Biochemist: The target is a plasmid stabilisation system protein from Methanomicrobiales: MRYTLIYSKRAQRKLKRLPEEAAARIVRALELLAEEEYPHLQVKRLTNLPLFSLRVGTHRVILAFEHRQLVIMAVALDHRKNAYDNL

The starting minibinder is: QNPDIIRFFEQFFSPEELRRIRSDPVVRRAYRRFLRALARALREDTEEAGERLARAFGNVDKALAAQ

The predicted pose of the binder on its target:
């Protein structure tokens, strides 16, 4: 089963500001996720929200599932400790 | 509203964007709709609520891009 990646403008801007190697790793990881048979098994659900995260190196991608689409909402540094995300 | 969740989403906006969320009526309206979708998603916790939340988040981006 294949998903279509939909990048928000915010995610696109962030990726353009990252070092080329980091951005490429993130894009490749998302492309592999979109081709997974069971992509839900490869991501972590955010606590108390129907949203998901994928860790890539020192960054985290926030995403949502919409039918056959993976909507890439945002990319941020993966914080060591975050009260919301620590769970 | 859980303030940790609100603060989590604020991290994705620059200080300039946050100023526009406060001062621009069009952006502020889109952001308020996003906050309502967030509150709903916290209550319902369904894939459909997640889809609506992601769409509302993207609509803030669209409002910020408009002149």
């Amino acid at each position: 089963m294949r998903y279509t990646l939909i990048y928000s403008k915010r995610a696109q801007r962030k990726l353009k500001r990252l070092p080329e190697e980091a951005a490429a790793r993130i894009v490749r990881a998302l492309e592999l996720l979109a081709e997974e048979e069971y992509p839900h098994l490869q991501v972590k659900r955010l606590t108390n929200l129907p949203l998901f995260s994928l860790r890539v190196g020192t960054h985290r991608v926030i995403l949502a599932f919409e039918h056959r689409q993976l909507v890439i909402m945002a990319v941020a540094l993966d914080h060591r400790k975050n009260a919301y995300d620590n769970l | 509203q859980n303030p940790d969740i609100i603060r989590f989403f604020e991290q994705f906006f620059s200080p300039e964007e946050l100023r526009r969320i406060r001062s621009d009526p069009v952006v502020r309206r889109a952001y308020r709709r996003f906050l309502r979708a967030l509150a709903r998603a916290l209550r319902e916790d369904t894939e459909e609520a997640g889809e609506r939340l992601a769409r509302a988040f993207g609509n803030v981006d669209k409002a910020l891009a408009a002149q």

Structural biologist: All the structures and binding effects here are computed, not measured.

Biochemist: Binder Glu17 forms salt bridges with target Arg10 and Arg13, while Glu51 lies against the like-charged target Glu66. Is a mutant with Glu17→Phe and Glu51→Asp predicted to bind more tightly or more loosely than our reference, the starting design?

Structural biologist: Far more loosely, and with no reliable pose. Phenylalanine cannot pair with the arginines as a carboxylate does, a likely cost, though the two substitutions aren't separated.

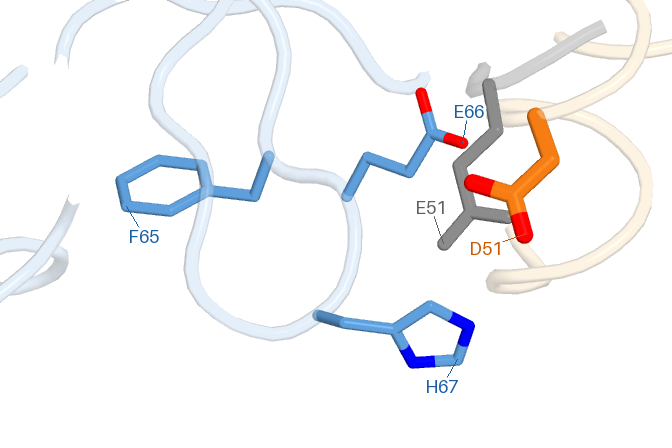
Glu51→Asp overlaid on the reference pose, with the old side chain gray, the new one orange, and target Phe65, Glu66 and His67 blue. These views use one predicted model apiece and draw its polar contacts as dashes; only those that persist from model to model count as bonds in the text.

Biochemist: Asp45, in a binder loop, makes a salt bridge with target Arg45. Does Asp45→Gly make the modelled binder stickier?

Structural biologist: Yes, it is predicted to be stickier, and becomes the reference. A backbone hydrogen bond to target Arg45 replaces the salt bridge. Glycine's flexibility may let the loop settle more comfortably.

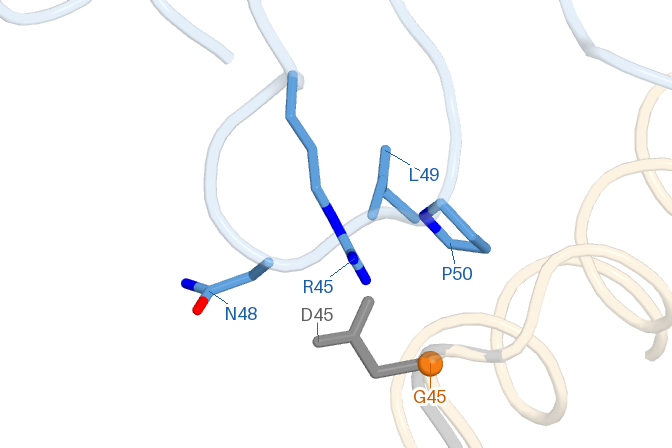
Asp45→Gly beside target Arg45, Asn48, Leu49 and Pro50.

Biochemist: Binder Phe8 rests on target Leu46, Ile62 and Leu87, and Glu47 hydrogen-bonds to target His40. Would you expect weaker binding with Phe8→Glu and Glu47→Lys?

Structural biologist: Yes, much weaker binding is expected, and the binder can't be placed with confidence. I suspect the charge introduced into Phe8's hydrophobic patch, although the lysine may contribute.

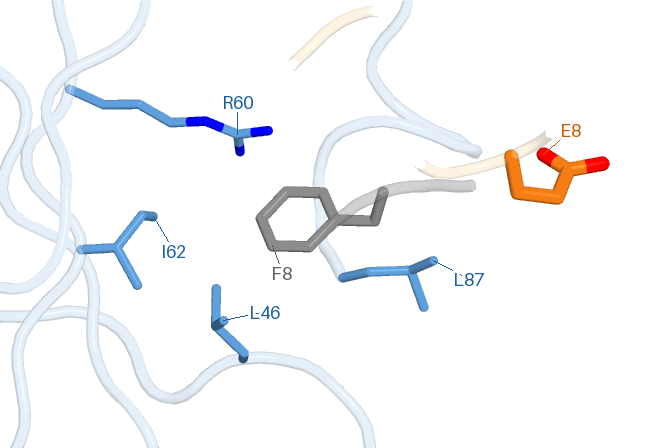
Phe8→Glu overlaid on the reference pose, near target Leu46, Arg60, Ile62 and Leu87.

Biochemist: Do Phe8→Leu, at that same patch, and Asp61→Leu hurt predicted binding? Binder Asp61 forms a salt bridge with target Arg10.

Structural biologist: Yes, they are predicted to hurt badly, leaving no dependable pose. Leucine may underfill Phe8's space, and it cannot replace Asp61's charge. Either loss could be responsible.

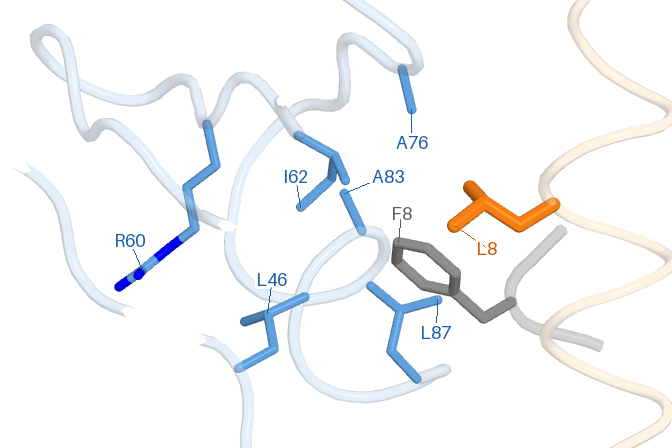
Phe8→Leu among target Leu46, Ile62, Ala76 and Leu87.

Biochemist: Binder Phe12 touches target Ala74 and Ala76, with a backbone hydrogen bond to target Arg10. Binder Leu42 touches target Asn48 and Leu49. Is the prediction tighter or looser for Phe12→Gln with Leu42→Arg?

Structural biologist: Neither; predicted binding is about the same, so the reference stays. Gln12 keeps the hydrogen bond and the target Ala74 contact, while Arg42 still reaches target Leu49. Long polar side chains apparently serve well enough.

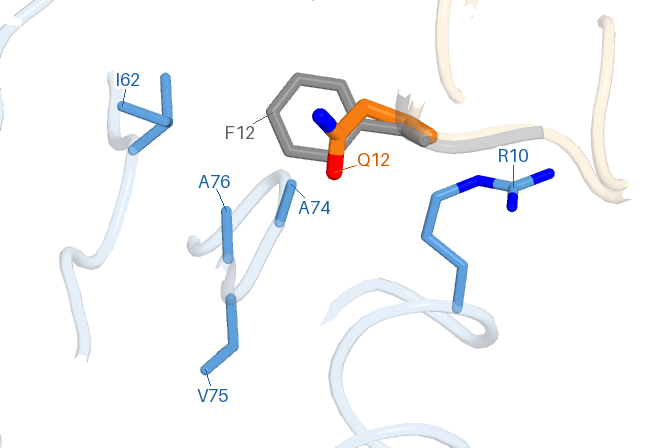
Phe12→Gln near target Arg10, Ile62, Ala74 and Ala76.

Biochemist: Should Leu42→Gln, Ala49→Ser and Leu53→Val make it stickier? Besides those Leu42 contacts, binder Ala49 grazes target Pro50, and Leu53 sits against target Leu51.

Structural biologist: Yes, it is modelled as stickier, and all three enter the reference. Gln42 retains target Leu49, Ser49 still grazes target Pro50, and Val53 only brushes target Leu51 and Met73. Elsewhere, binder Ile5 gains target Leu49 and Glu47 gains target Phe65. The binder may seat differently, but no single substitution can take the credit.

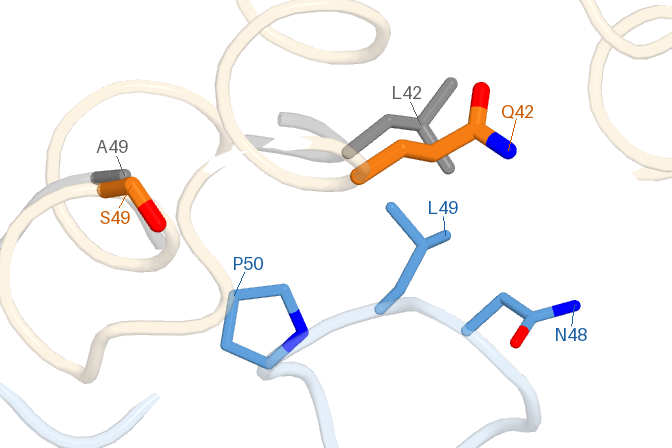
Leu42→Gln and Ala49→Ser beside target Asn48, Leu49 and Pro50.

Biochemist: Binder Thr46, in a loop, skims target Pro50, while Phe57 in helix 4 lies against target Arg10 and Met73. Would you anticipate weaker binding from Thr46→Trp with Phe57→Arg?

Structural biologist: Yes, far weaker binding is predicted, without a trustworthy pose. The new arginine could repel target Arg10, and tryptophan could crowd the loop.

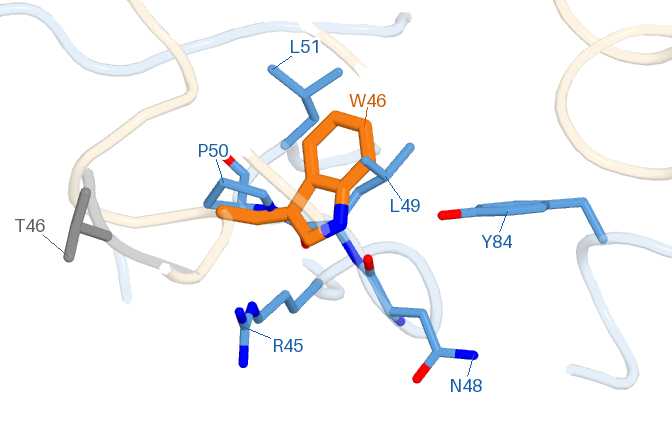
Thr46→Trp overlaid on the reference pose, near target Arg45, Leu49 and Pro50.

Biochemist: Phe9, in binder helix 1, only lightly touches target Leu49, Leu51 and Met73. Does Phe9→Leu hurt in the model?

Structural biologist: Yes, predicted binding falls sharply. Leu9 makes no lasting target contact, and binder Gly45 loses its hydrogen bond. The ring probably fills space that leucine cannot, despite its light contacts.

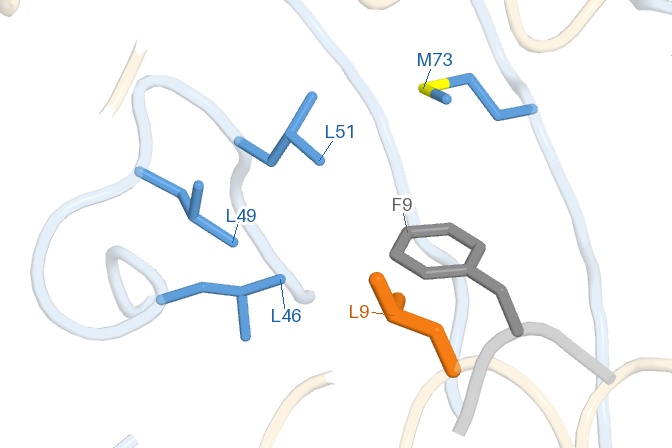
Phe9→Leu near target Leu46, Leu49, Leu51 and Met73.

Biochemist: Binder Glu17 pairs with target Arg10 and Arg13, Val53 brushes target Leu51 and Met73, and Arg55 pairs with target Glu66. Should Glu17→Asp, Val53→Ile and Arg55→Tyr tighten or loosen binding?

Structural biologist: They are predicted to loosen it greatly. Ile53 nestles against target Pro50 and Leu51, but Asp17 reaches only target Arg10, and Tyr55 finds no steady partner. The lost salt bridges plausibly outweigh the added packing.

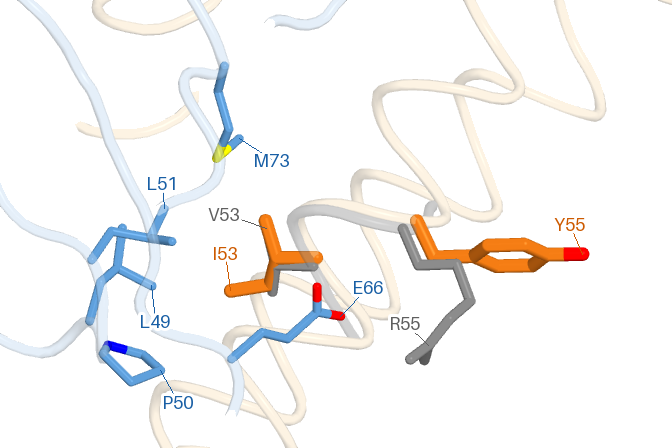
Val53→Ile and Arg55→Tyr near target Pro50, Leu51, Glu66 and Met73.

Biochemist: Glu47, in binder helix 4, hydrogen-bonds to target His40 and touches target Phe65. Is the Glu47→Tyr mutant expected to be stickier?

Structural biologist: No, about equally sticky in the prediction, so it isn't kept. Tyrosine leans on target Phe52 instead, perhaps an even trade.

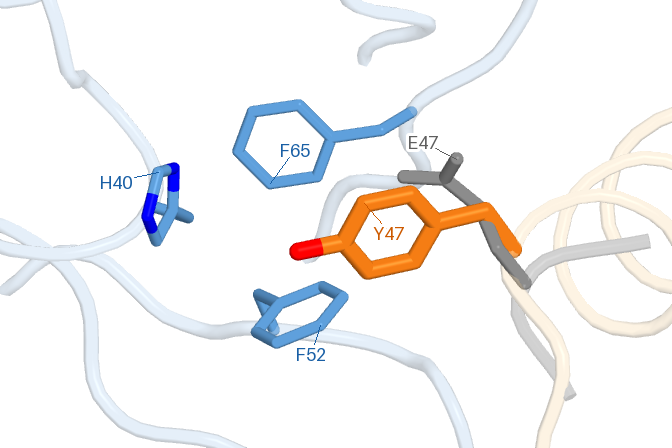
Glu47→Tyr with target His40, Phe52 and Phe65.

Biochemist: Would you expect weaker binding from Phe9→Glu, Phe13→Ile and Glu17→Asp? Phe9 borders target Leu49, Leu51 and Met73, Phe13 lies against target Arg10, and Glu17 pairs with target Arg10 and Arg13.

Structural biologist: Yes, far weaker binding is expected, and no convincing pose emerges. Placing a charge beside hydrophobic residues and disturbing the partners of target Arg10 could both matter.

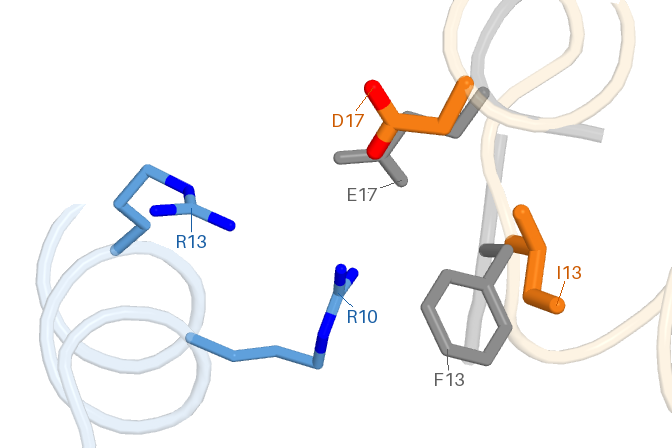
Glu17→Asp and Phe13→Ile overlaid on the reference pose, beside target Arg10 and Arg13.

Biochemist: Binder Glu51 still sits against the negative target Glu66. Does Glu51→Lys hurt predicted binding?

Structural biologist: No, the prediction is essentially unchanged, and the reference stands. Lys51 still touches target Glu66, and binder Phe57 gains target Ala74. Removing the repulsion seems insufficient by itself.

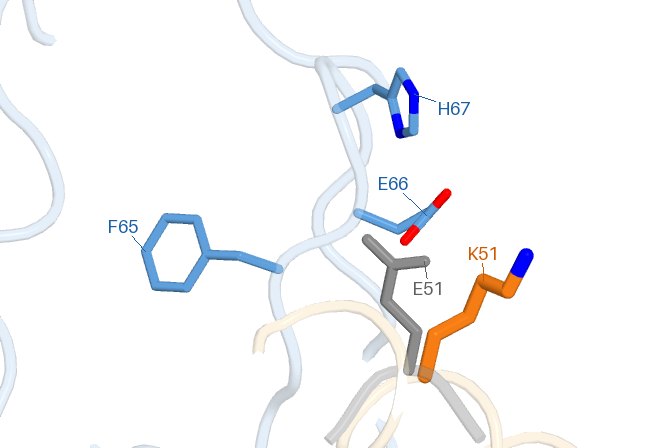
Glu51→Lys beside target Phe65, Glu66 and His67.

Biochemist: Ile5, in binder helix 1, contacts target Leu49. With Ile5→Val, plus Glu51→Ala beside target Glu66, is modelled binding tighter or looser?

Structural biologist: Much tighter in the prediction, making this mutant the reference. Val5 touches target Leu49 and Leu87, and Ala51 meets target Glu66 without a charge. Binder Phe8 regains target Leu46 and Phe57 gains target Ala74, though Gly45's hydrogen bond goes. Smaller side chains may let the helices seat better, but I can't divide the credit.

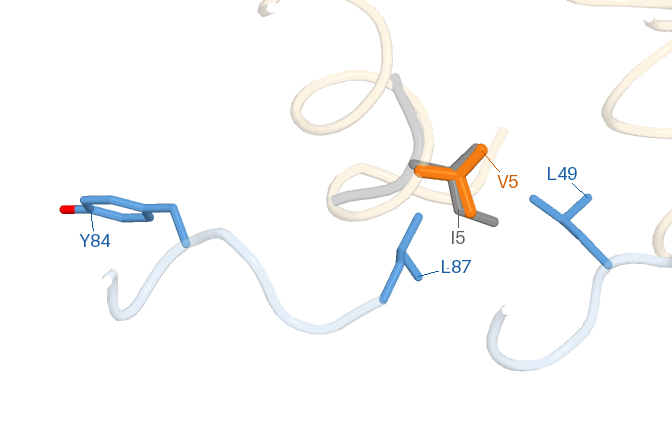
Ile5→Val near target Leu49, Tyr84 and Leu87.

Biochemist: Binder Asp4 skims target Asn86 and Leu87, while Glu47 now touches target Phe65 and hydrogen-bonds to the backbone of target His67. Should Asp4→Ser with Glu47→Asp be stickier?

Structural biologist: No, computed stickiness is similar, and neither is carried forward. Ser4 grazes target Leu87, while Asp47 keeps target Phe65 and hydrogen-bonds to target His40, probably a comparable arrangement.

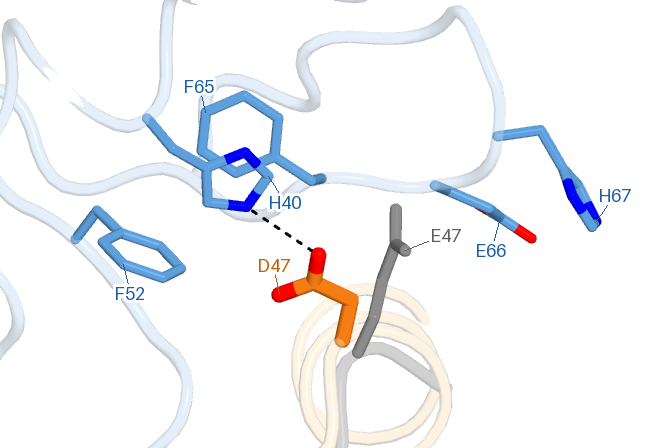
Glu47→Asp among target His40, Phe65 and His67.

Biochemist: Would you anticipate weaker binding with Glu47→Gly, at that same site by target Phe65 and His67?

Structural biologist: Yes, weaker binding is predicted. Glycine loses the hydrogen bond and scarcely reaches target Phe65. Since tyrosine and aspartate are tolerated, the position may simply need a side chain that makes contact; glycine may also destabilise the helix.

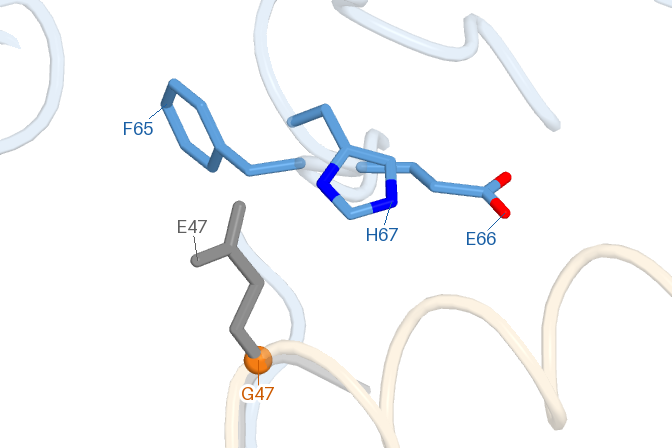
Glu47→Gly beside target Phe65, Glu66 and His67.

Biochemist: Binder Phe57 now lies against target Arg10, Met73 and Ala74. Does Phe57→Met hurt in the model?

Structural biologist: Yes, it hurts predicted binding. Met57 makes only glancing contact with target Arg10 and Val75. A flexible chain probably covers this surface less well than a flat ring.

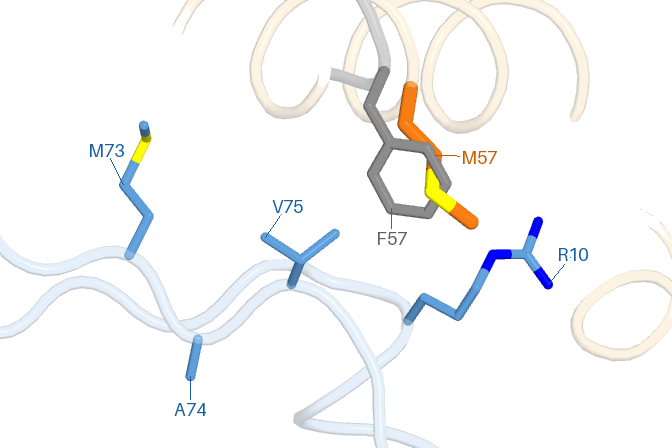
Phe57→Met near target Arg10, Met73, Ala74 and Val75.

Biochemist: Binder Arg7 rests on target Tyr84, and Ala54 on target Val71 and Met73. Is a mutant with Arg7→Leu and Ala54→Ile predicted to bind more tightly or more loosely?

Structural biologist: Far more loosely. Ile54 adds target Leu51 and Ala64, but Leu7 has no stable contact, Val5 loses target Leu49, and Phe57 loses target Ala74. Isoleucine may wedge helix 4 out of position, though losing Arg7 could also matter.

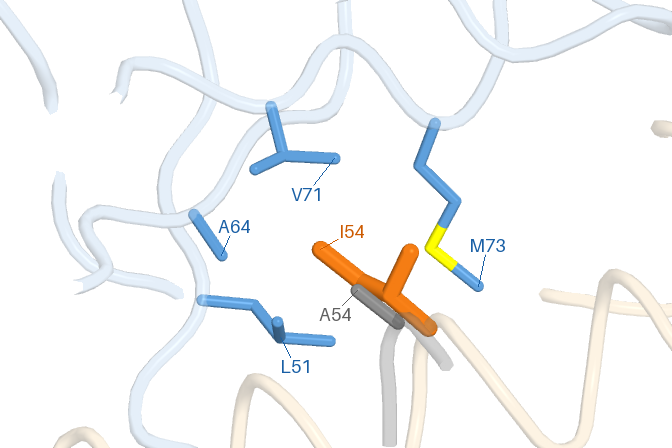
Ala54→Ile among target Leu51, Ala64, Val71 and Met73.

Biochemist: Phe13, in a binder loop, lies against target Arg10. Should Phe13→Gly make the binder stickier?

Structural biologist: No, it is predicted to be far less sticky. Glycine hardly reaches target Arg10, and the binder adopts a different pose. The ring likely holds the loop against that arginine and helps orient the binder.

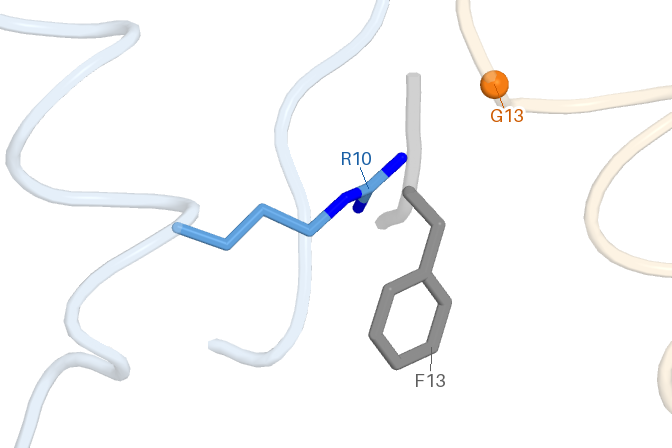
Phe13→Gly beside target Arg10, with the reference binder overlaid on the new pose.

Biochemist: Which design comes out best overall?

Structural biologist: The one carrying Ile5→Val, Leu42→Gln, Asp45→Gly, Ala49→Ser, Glu51→Ala and Leu53→Val. It has a confidently modelled interface and is predicted to bind far better than the start: QNPDVIRFFEQFFSPEELRRIRSDPVVRRAYRRFLRALARAQREGTEESGARVARAFGNVDKALAAQ

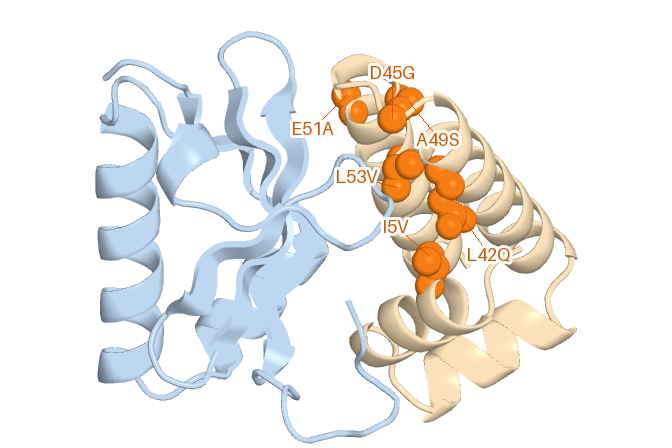
The whole final complex, with the target pale blue, the binder pale orange, and side chains that differ from the start as orange spheres.

Biochemist: What does this target want from a binder?

Structural biologist: The predictions favor hydrophobic packing flanked by complementary charges. Single substitutions support phenylalanine at binder positions 9, by target Leu51, and 13 and 57, by target Arg10. Combined substitutions suggest, less directly, keeping Phe8 on target Leu46 and Ile62, Glu17 and Asp61 paired with target Arg10, and Arg55 paired with target Glu66.

They also favor compact binder residues nearby: Gly45 in the loop and, judging from combined substitutions, Val5, Ala51, Val53 and Ala54. Positions 12 and 42 tolerate polar side chains, and 47 accepts glutamate, aspartate or tyrosine. Avoid glycine at 13 or 47, smaller replacements for the key rings, and probably charges at 8, 9 or 57 and extra bulk at 54.